# Antibody side chains and predicted binding to SdhE

The target is the FAD assembly factor SdhE.

Target sequence: MDIDNKPRIHWACRRGMRELDISIMPFFEHDYDTLSDDDKRNFIRLLQCDDPDLFNWLMNHGEPTDQGLKHMVSLIQTRNKNRGPVAM

Starting antibody Fv, with heavy (HC) and light (LC) chains each numbered sequentially: VH: EVQLVESGGGLVQPGGSLRLSCVASGFSISWNDMNWVRQAPGKGLEWLSYINFRGTIKYYADSVKGRFTISRDNAKNSMYLQMNSLRAEDTAVYYCVRREPGTLDEDVLTESFSWGQGTLVTVSS VL: DIVMTQSPLSLPVTPGEPASISCRSSQSLLYSGLSYLDWYLQKPGQSPQLLIYLASYPASGVPDRFSGSGSGTDFTLKISRVEAEDVGVYYCMQDLTSITFGQGTRLEIK

Here is the predicted structure of the unmutated complex.
């Protein structure tokens, strides 16, 4: 997956539930361009996961076994917490 | 195969009440935000209401606020629209609408929403 | 609320000729390089079906005579050659915030 194809990556940030959109879309808008290439690849892999997994992980109901995905969930939570609720 | 089937439409007098149901099959609605949309005869599409996947957040169009109530029962894979104080202008086909997630697969074009076939509500004396 | 305005509202077309439908939003639908604008077709007696998403991407199974263009606030749906099966009402819809629809454009064969 091309880490520079932001339109397609942004489409994948749109989920089936708005609670995921408000976590994932602000992170993409504000933080994606600051990520290392490896973190960008891990973000893209995270977007390939299903909404139940993404929701549970972002709400701290379990965690990914993959270390890159685990790091990315933690990073999303940290960056969203530091930015606050109005990033859409 | 994903399907959304609305039911509960019919003829009702002004001031009456009616409850619509939307039953999903081929997927669990437990992880989807859901919407109701209607279309009056010869008129355009009008969004009516939204409910998040857990049923804890609900929004309504001004035209129905205070009269209609959206709800869901994830154990029955169903969504509902309780319609009270019905008026002639509420005559329409009512659609259940599911928001589809986007995809990274450039070879597959994903729909933005899935629609049911609709159920007709007629409010008339 | 974002207001979606379509033009024309009625579009009689001779079969085989092109058709064009405009949609304007009251606010930019642009977010991170994508315009959150969909086009739907509602054929007589049927539910609406998605034609175009994100302004320009054809949905699965949509004939290549349908194309979408535009960005931000001004969008166009084009049909390069209208066929009898294209009769119906065309809607633009924004999906940036809540969903809202244009008034619809009724395409008819004259």
């Amino acid at each position: 997956m091309d880490i520079d194809n932001k339109p397609r990556i942004h489409w994948a940030c749109r989920r089936g539930m708005r609670e995921l959109d408000i976590s994932i879309m602000p992170f993409f808008e504000h933080d994606y361009d600051t990520l290392s290439d490896d973190d960008k690849r891990n973000f893209i892999r995270l977007l390939q996961c299903d909404d139940p997994d993404l929701f549970n992980w972002l709400m701290n109901h379990g965690e990914p076994t993959d270390q890159g995905l685990k790091h990315m969930v933690s990073l999303i939570q940290t960056r969203n917490k530091n930015r606050g609720p109005v990033a859409m | 195969e994903v399907q959304l089937v609305e039911s509960g439409g019919g003829l009702v007098q002004p001031g009456g009440s009616l409850r619509l149901s939307c039953v999903a099959s081929g997927f669990s609605i437990s992880w989807n935000d859901m919407n109701w949309v209607r279309q009056a005869p010869g008129k355009g599409l009008e969004w009516l209401s939204y409910i998040n996947f857990r049923g804890t957040i609900k929004y309504y169009a001004d035209s129905v606020k205070g009269r209609f109530t959206i709800s869901r029962d994830n154990a029955k894979n169903s969504m509902y629209l309780q319609m009270n104080s019905l008026r002639a202008e509420d005559t329409a086909v009512y659609y259940c609408v599911r928001r589809e997630p986007g995809t990274l697969d450039e070879d597959v074009l994903t729909e933005s929403f899935s629609w049911g076939q609709g159920t007709l509500v007629t409010v008339s004396s | 609320d974002i207001v979606m305005t379509q033009s024309p509202l009625s579009l009689p077309v001779t079969p085989g000729e092109p058709a064009s439908i405009s949609c304007r939003s009251s606010q930019s639908l642009l977010y991170s390089g994508l315009s959150y604008l969909d086009w739907y077709l509602q054929k007589p007696g049927q539910s609406p079906q998605l034609l175009i998403y994100l302004a320009s991407y054809p949905a699965s199974g949509v004939p290549d005579r349908f194309s979408g263009s535009g960005s931000g606030t001004d969008f166009t749906l084009k049909i390069s050659r209208v066929e009898a099966e294209d009769v119906g009402v065309y809607y633009c819809m924004q999906d940036l915030t809540s969903i809202t629809f244009g008034q619809g454009t009724r395409l008819e064969i004259k």

All structures and binding changes described here are computed predictions, not measurements.

## 1. HC D33E / LC Y36F

These swaps in CDR-H1 and CDR-L1 leave computed binding about level, so the starting design remains the parent sequence. HC Glu33 keeps the hydrogen bonds to the backbone of target Gly16 and Arg18, and trades packing on Met17 for a salt bridge with Arg18. LC Phe36, lacking the hydroxyl, loses the hydrogen bond to target His10 and the packing on His10 and Met25. Gain and loss may cancel.

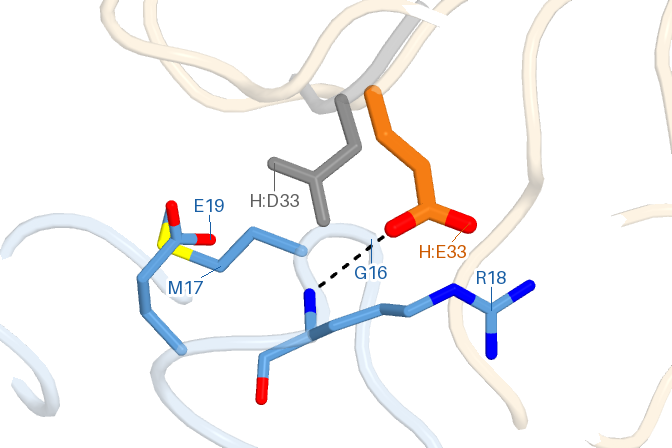
HC D33E, with the old side chain gray, the new one orange, and target Gly16, Met17, Arg18 and Glu19 blue. Here and below, any dashes link polar atoms that lie close in one sampled model; the text counts only contacts that most of the models share.

## 2. HC D33S / LC D95Y

This CDR-H1 and CDR-L3 mutant is far less likely to bind, by the model. In the parent, HC Asp33 holds the target backbone at Gly16 and Arg18, while LC Asp95 pairs with target Arg14. The mutant cannot be placed reliably on the target. Removing both carboxylates from an arginine-rich site is a plausible cause.

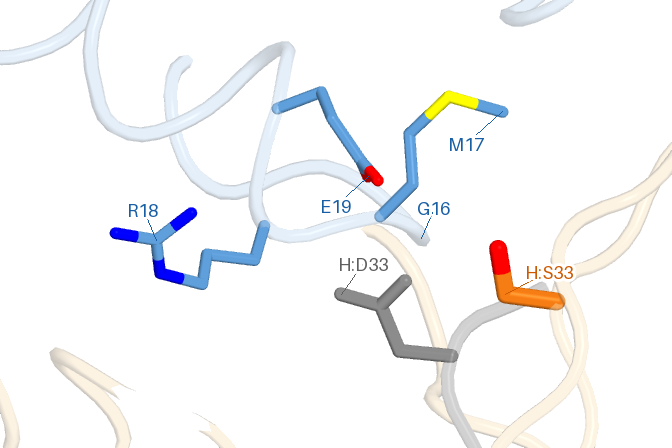
HC D33S beside target Gly16, Met17, Arg18 and Glu19.

## 3. LC T97L

Leucine at this CDR-L3 position makes little predicted difference and is not kept. A backbone hydrogen bond from LC Thr97 to target Arg18 gives way to glancing contact with Arg18 and Met88, and HC Tyr50 also leaves Arg18. The lost contacts appear dispensable.

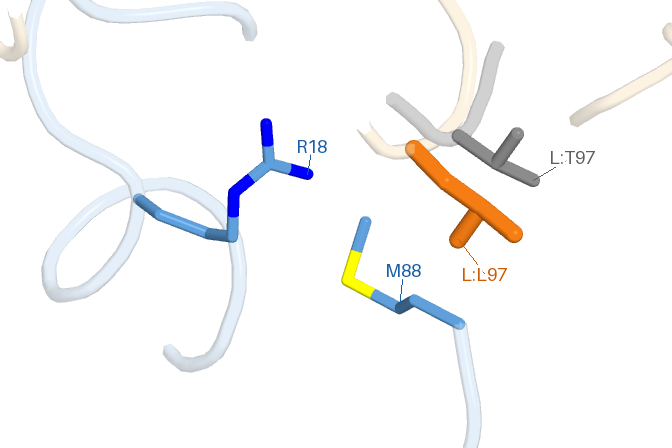
LC T97L with target Arg18 and Met88.

## 4. HC D33Y

With tyrosine here, the modelled interaction gets weaker. HC Tyr33 packs against target Glu19 and hydrogen-bonds to it, but gives up aspartate's contacts along Gly16, Met17 and Arg18. Glutamate preserves the bonds to that backbone in mutant 1, which suggests they matter more than a new contact nearby.

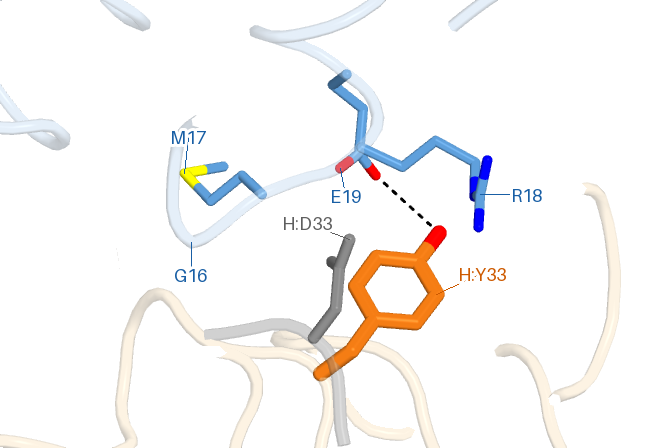
HC D33Y beside the target stretch from Gly16 to Glu19.

## 5. HC S112G

Removing this CDR-H3 side chain is expected to help, and the mutant becomes the parent sequence. Serine and glycine make the same backbone hydrogen bond to target Arg14. Elsewhere, HC Tyr50 loses its packing on target Arg18, and HC Pro101 on target Gly16. The contacts do not explain the gain.

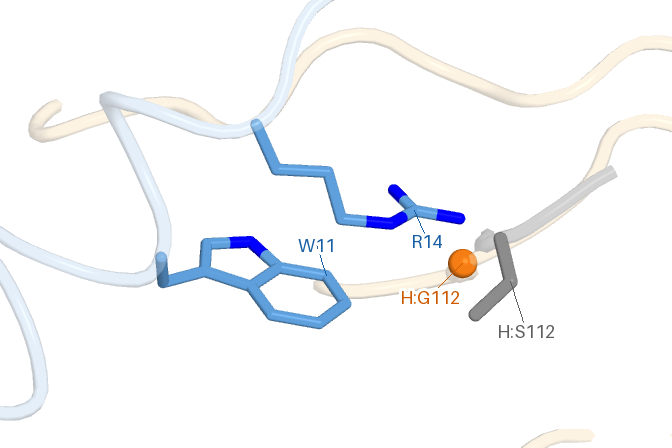
HC S112G with target Trp11 and Arg14.

## 6. HC R54D / LC S32V

Computed binding goes up, and both swaps are carried forward. In CDR-L1, serine touches only target Glu29, whereas valine also lies against His10 and Phe28. In CDR-H2, the parent's salt bridge from HC Arg54 to target Glu19 becomes a close approach of negative charges. Valine's added packing may outweigh that repulsion, but neither swap is tested alone.

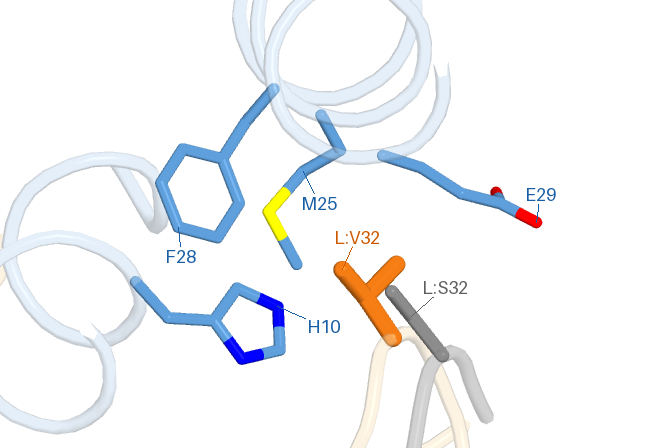
LC S32V among target His10, Met25, Phe28 and Glu29.

## 7. HC F53V

This CDR-H2 mutant is predicted to bind more weakly. HC Phe53 covers target Met17, Glu19 and Phe55, while valine reaches only Met17. New CDR-L1 contacts with target Glu29 and His30 do not make up the difference. This largely hydrophobic patch seems to need the reach of a ring.

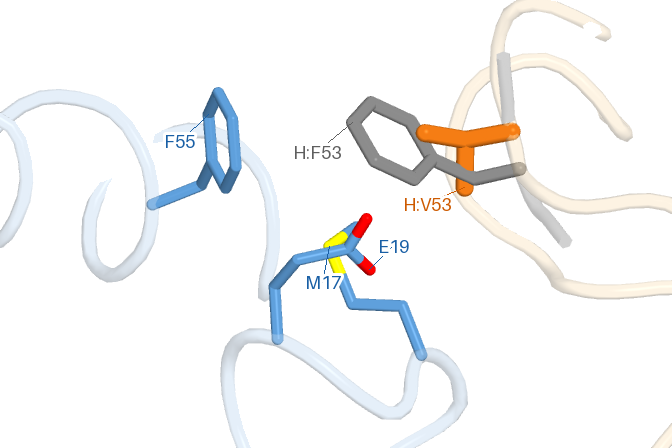
HC F53V facing target Met17, Glu19 and Phe55.

## 8. HC P101Y / LC Y36H

Together, these CDR-H3 and CDR-L1 swaps are expected to hurt. HC Tyr101 retains proline's packing on target Arg15 and Gly16 and adds a hydrogen bond to Asp51. LC His36, however, loses tyrosine's hold on target His10 and Met25. The cost could come from that loss, from giving up proline's rigidity, or from both.

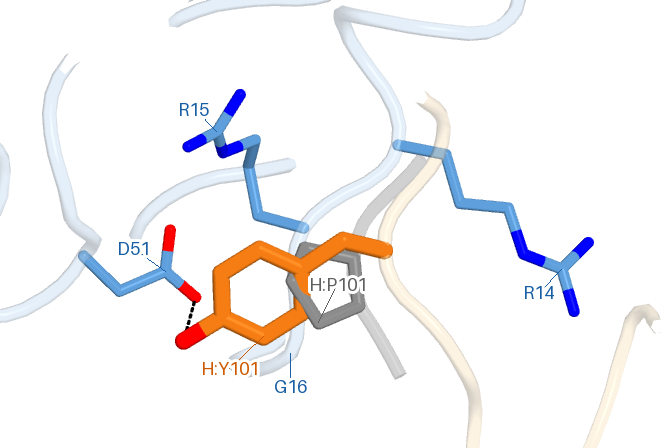
HC P101Y with target Arg14, Arg15, Gly16 and Asp51.

## 9. LC Y31R

The modelled interaction gets stronger with this CDR-L1 swap, which joins the parent sequence. Tyrosine rests on target Met25. Arginine instead packs against target Glu29 and Met88 and forms a salt bridge with Glu29, which also gains a hydrogen bond from LC Tyr36. Giving this acidic helix residue polar partners probably accounts for the gain.

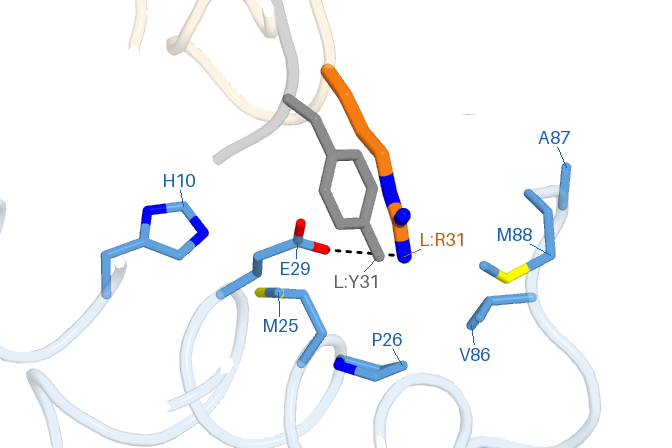
LC Y31R with nearby target residues, including Met25, Glu29 and Met88.

## 10. LC V32R/Y36K

Computed binding goes down sharply with this CDR-L1 pair. In the parent, LC Val32 lies against target Glu29 and His30, and LC Tyr36 hydrogen-bonds to target His10 and Glu29. The mutant has no trustworthy bound structure, so its contacts are unknown. Long, positive side chains may crowd and repel one another near LC Arg31.

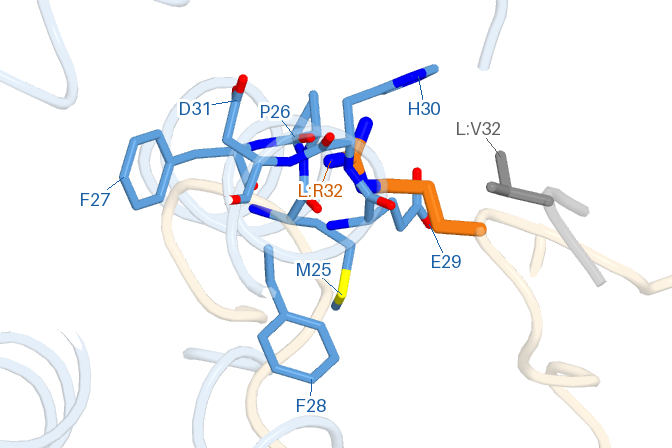
LC V32R, superimposed on the parent's pose, beside target residues Met25 to Asp31.

## 11. HC T103W/G112W

With these tryptophans in CDR-H3, the mutant is less likely to bind, by the model. Both positions keep their backbone hydrogen bonds, to target Arg8 and Arg14 respectively, and HC Trp112 adds packing on target Trp11 and Arg14. But HC Leu104 comes away from target Arg8 and Ile9, and LC Arg31 from target Met88. The added bulk may displace its neighbours.

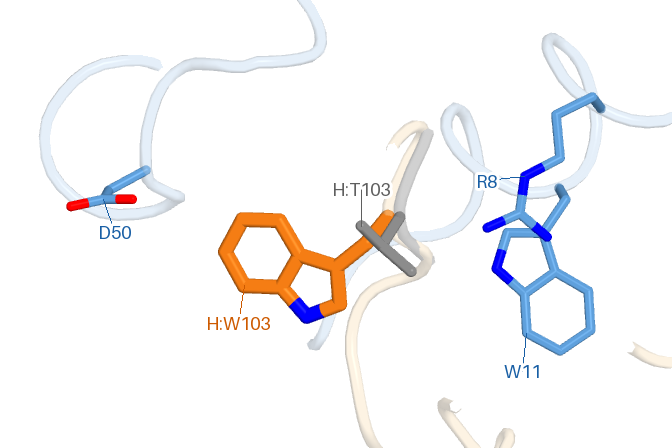
HC T103W near target Arg8, Trp11 and Asp50.

## 12. LC R31L

Leucine here is expected to hurt. It finds no lasting target contact, so the salt bridge to target Glu29 and the packing on Met88 disappear. LC Tyr36 also loses its hydrogen bonds to target His10 and Glu29. As in mutant 9, arginine seems both to supply a matching charge and to support nearby bonds.

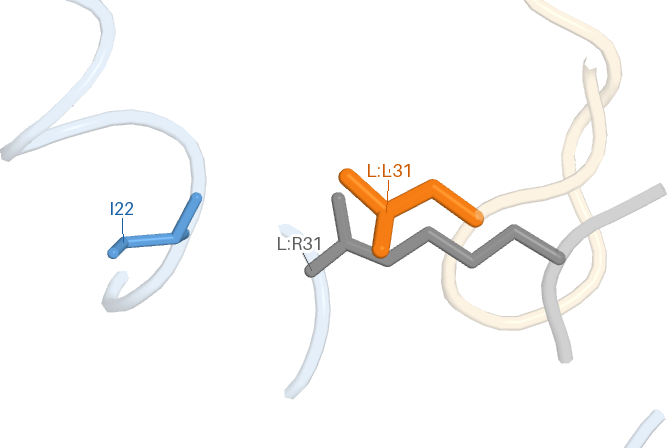
LC R31L near target Ile22, with the parent superimposed on the mutant's pose.

## 13. HC L109T/G112R

This CDR-H3 mutant is predicted to bind more tightly and becomes the parent sequence. Where glycine offers only its backbone, HC Arg112 lies against target Trp11 and Arg14 and hydrogen-bonds to their backbone. Target Arg14 gains contacts with LC Tyr36 and Asp95 while losing some with HC Arg99 and Glu100. HC position 109 has no stable target contact before or after, so arginine is the likelier contributor, although its effect is not isolated.

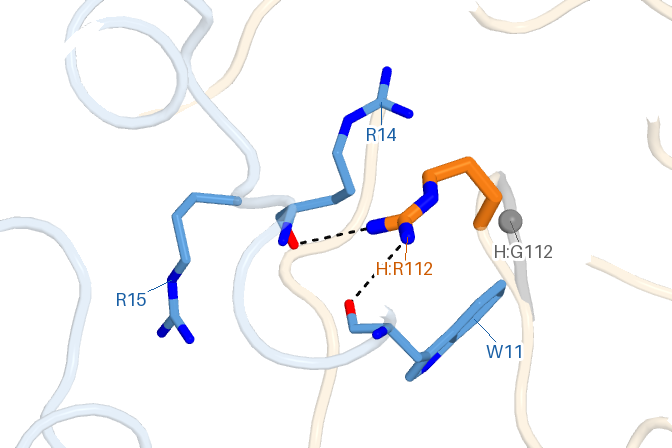
HC G112R with target Trp11, Arg14 and Arg15.

## 14. HC P101Q

The modelled interaction gets weaker. Glutamine hydrogen-bonds to target Arg15 and reaches Asp51, but loses proline's contact with Gly16. As in mutant 8, a new polar contact accompanies a poorer result, so proline may be valuable for shaping CDR-H3.

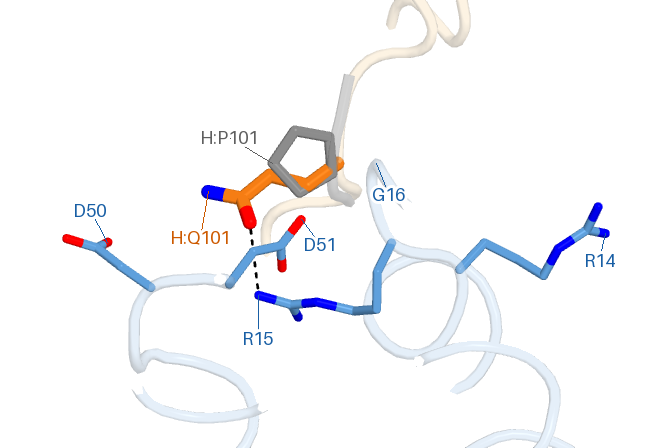
HC P101Q among target Arg14, Arg15, Gly16, Asp50 and Asp51.

## 15. HC D105N/E111Y

Replacing these CDR-H3 acids sends computed binding down. The backbone hydrogen bonds from HC positions 105 and 103 to target Arg8 are lost, while HC position 111 only grazes target Trp11 either way. The charge of HC Asp105 may help hold that arginine against the loop, though the swaps cannot be separated.

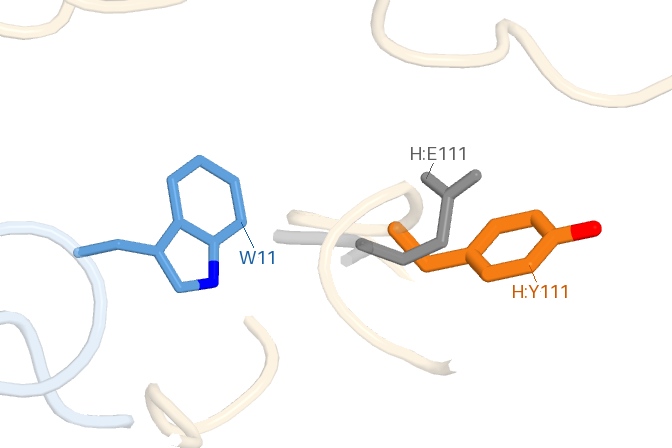
HC E111Y beside target Trp11.

## 16. HC Y59D/E111Q

Predicted binding is essentially unchanged, and the parent sequence stays. In CDR-H2, HC Tyr59 merely brushes target Arg18, and aspartate makes no persistent contact. HC Gln111 is as marginal to target Trp11 as glutamate. Both positions look peripheral, which points further toward HC D105N as the cost in mutant 15.

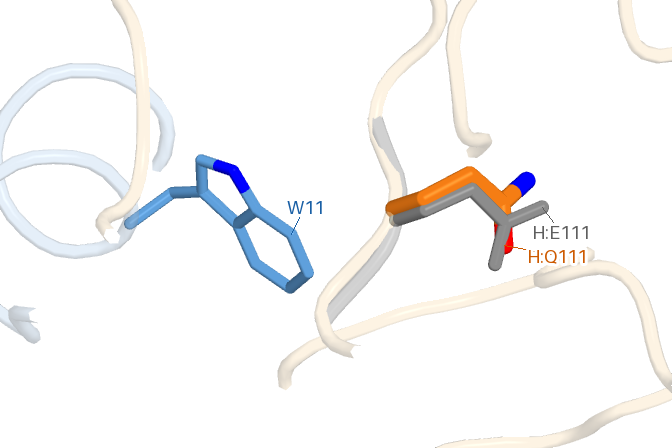
HC E111Q beside target Trp11.

## 17. HC W31V

This CDR-H1 mutant is predicted to bind more weakly. Tryptophan spans target Met17, Pro52 and Phe55, but valine keeps only Pro52. HC Arg112 also loses its hydrogen bond to the backbone of target Trp11. As at HC position 53, a small hydrophobic side chain apparently covers too little of this patch.

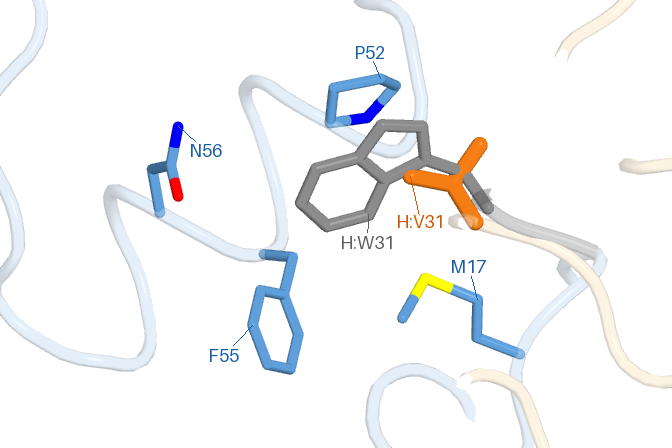
HC W31V facing target Met17, Pro52, Phe55 and Asn56.

## 18. LC D95Y

On its own, this CDR-L3 swap lowers computed binding. Tyrosine packs against target Arg14 but loses aspartate's salt bridge and backbone hydrogen bond to it, and LC Tyr36 leaves that arginine too. Packing seems a poor substitute for charge pairing. The drop is milder than in mutant 2, hinting that HC D33S adds a cost there, although the parents differ.

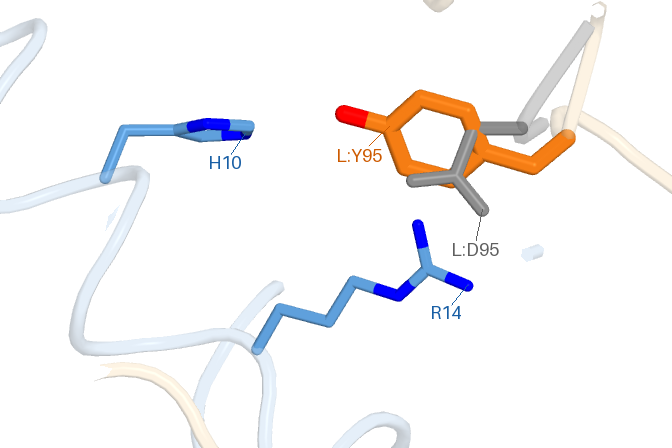
LC D95Y with target His10 and Arg14.

## What SdhE wants from a binder

The best design is mutant 13, carrying HC R54D/L109T/S112R and LC Y31R/S32V relative to the start. It is predicted to bind far more tightly than the starting antibody, and its interface is modelled with confidence.

Final sequence: VH: EVQLVESGGGLVQPGGSLRLSCVASGFSISWNDMNWVRQAPGKGLEWLSYINFDGTIKYYADSVKGRFTISRDNAKNSMYLQMNSLRAEDTAVYYCVRREPGTLDEDVTTERFSWGQGTLVTVSS VL: DIVMTQSPLSLPVTPGEPASISCRSSQSLLRVGLSYLDWYLQKPGQSPQLLIYLASYPASGVPDRFSGSGSGTDFTLKISRVEAEDVGVYYCMQDLTSITFGQGTRLEIK

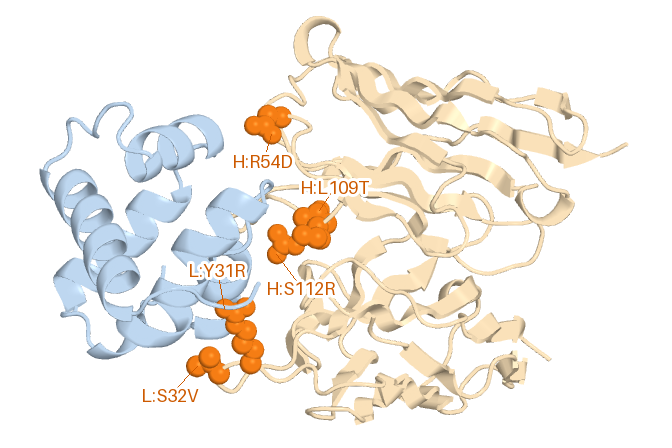
The final complex, with the target pale blue, the binder pale orange, and side chains that differ from the start as orange spheres.

The predictions favor large aromatics at HC 31 and 53 over target Met17 and Phe55, an acid at HC 33 along the target backbone from Gly16 to Arg18, and proline at HC 101. Around target Arg14, they favor aspartate at LC 95 and probably arginine at HC 112. Target Glu29 is best met by arginine at LC 31, with LC Tyr36 alongside. Paired swaps give more tentative support to valine at LC 32 and to aspartate at HC 105, near target Arg8.

The predictions disfavor shrinking the HC 31 and 53 rings to valine, replacing the acids at HC 33 or LC 95 with tyrosine, and putting leucine at LC 31. They also argue against adding positive charges at both LC 32 and 36, or tryptophans at both HC 103 and 112.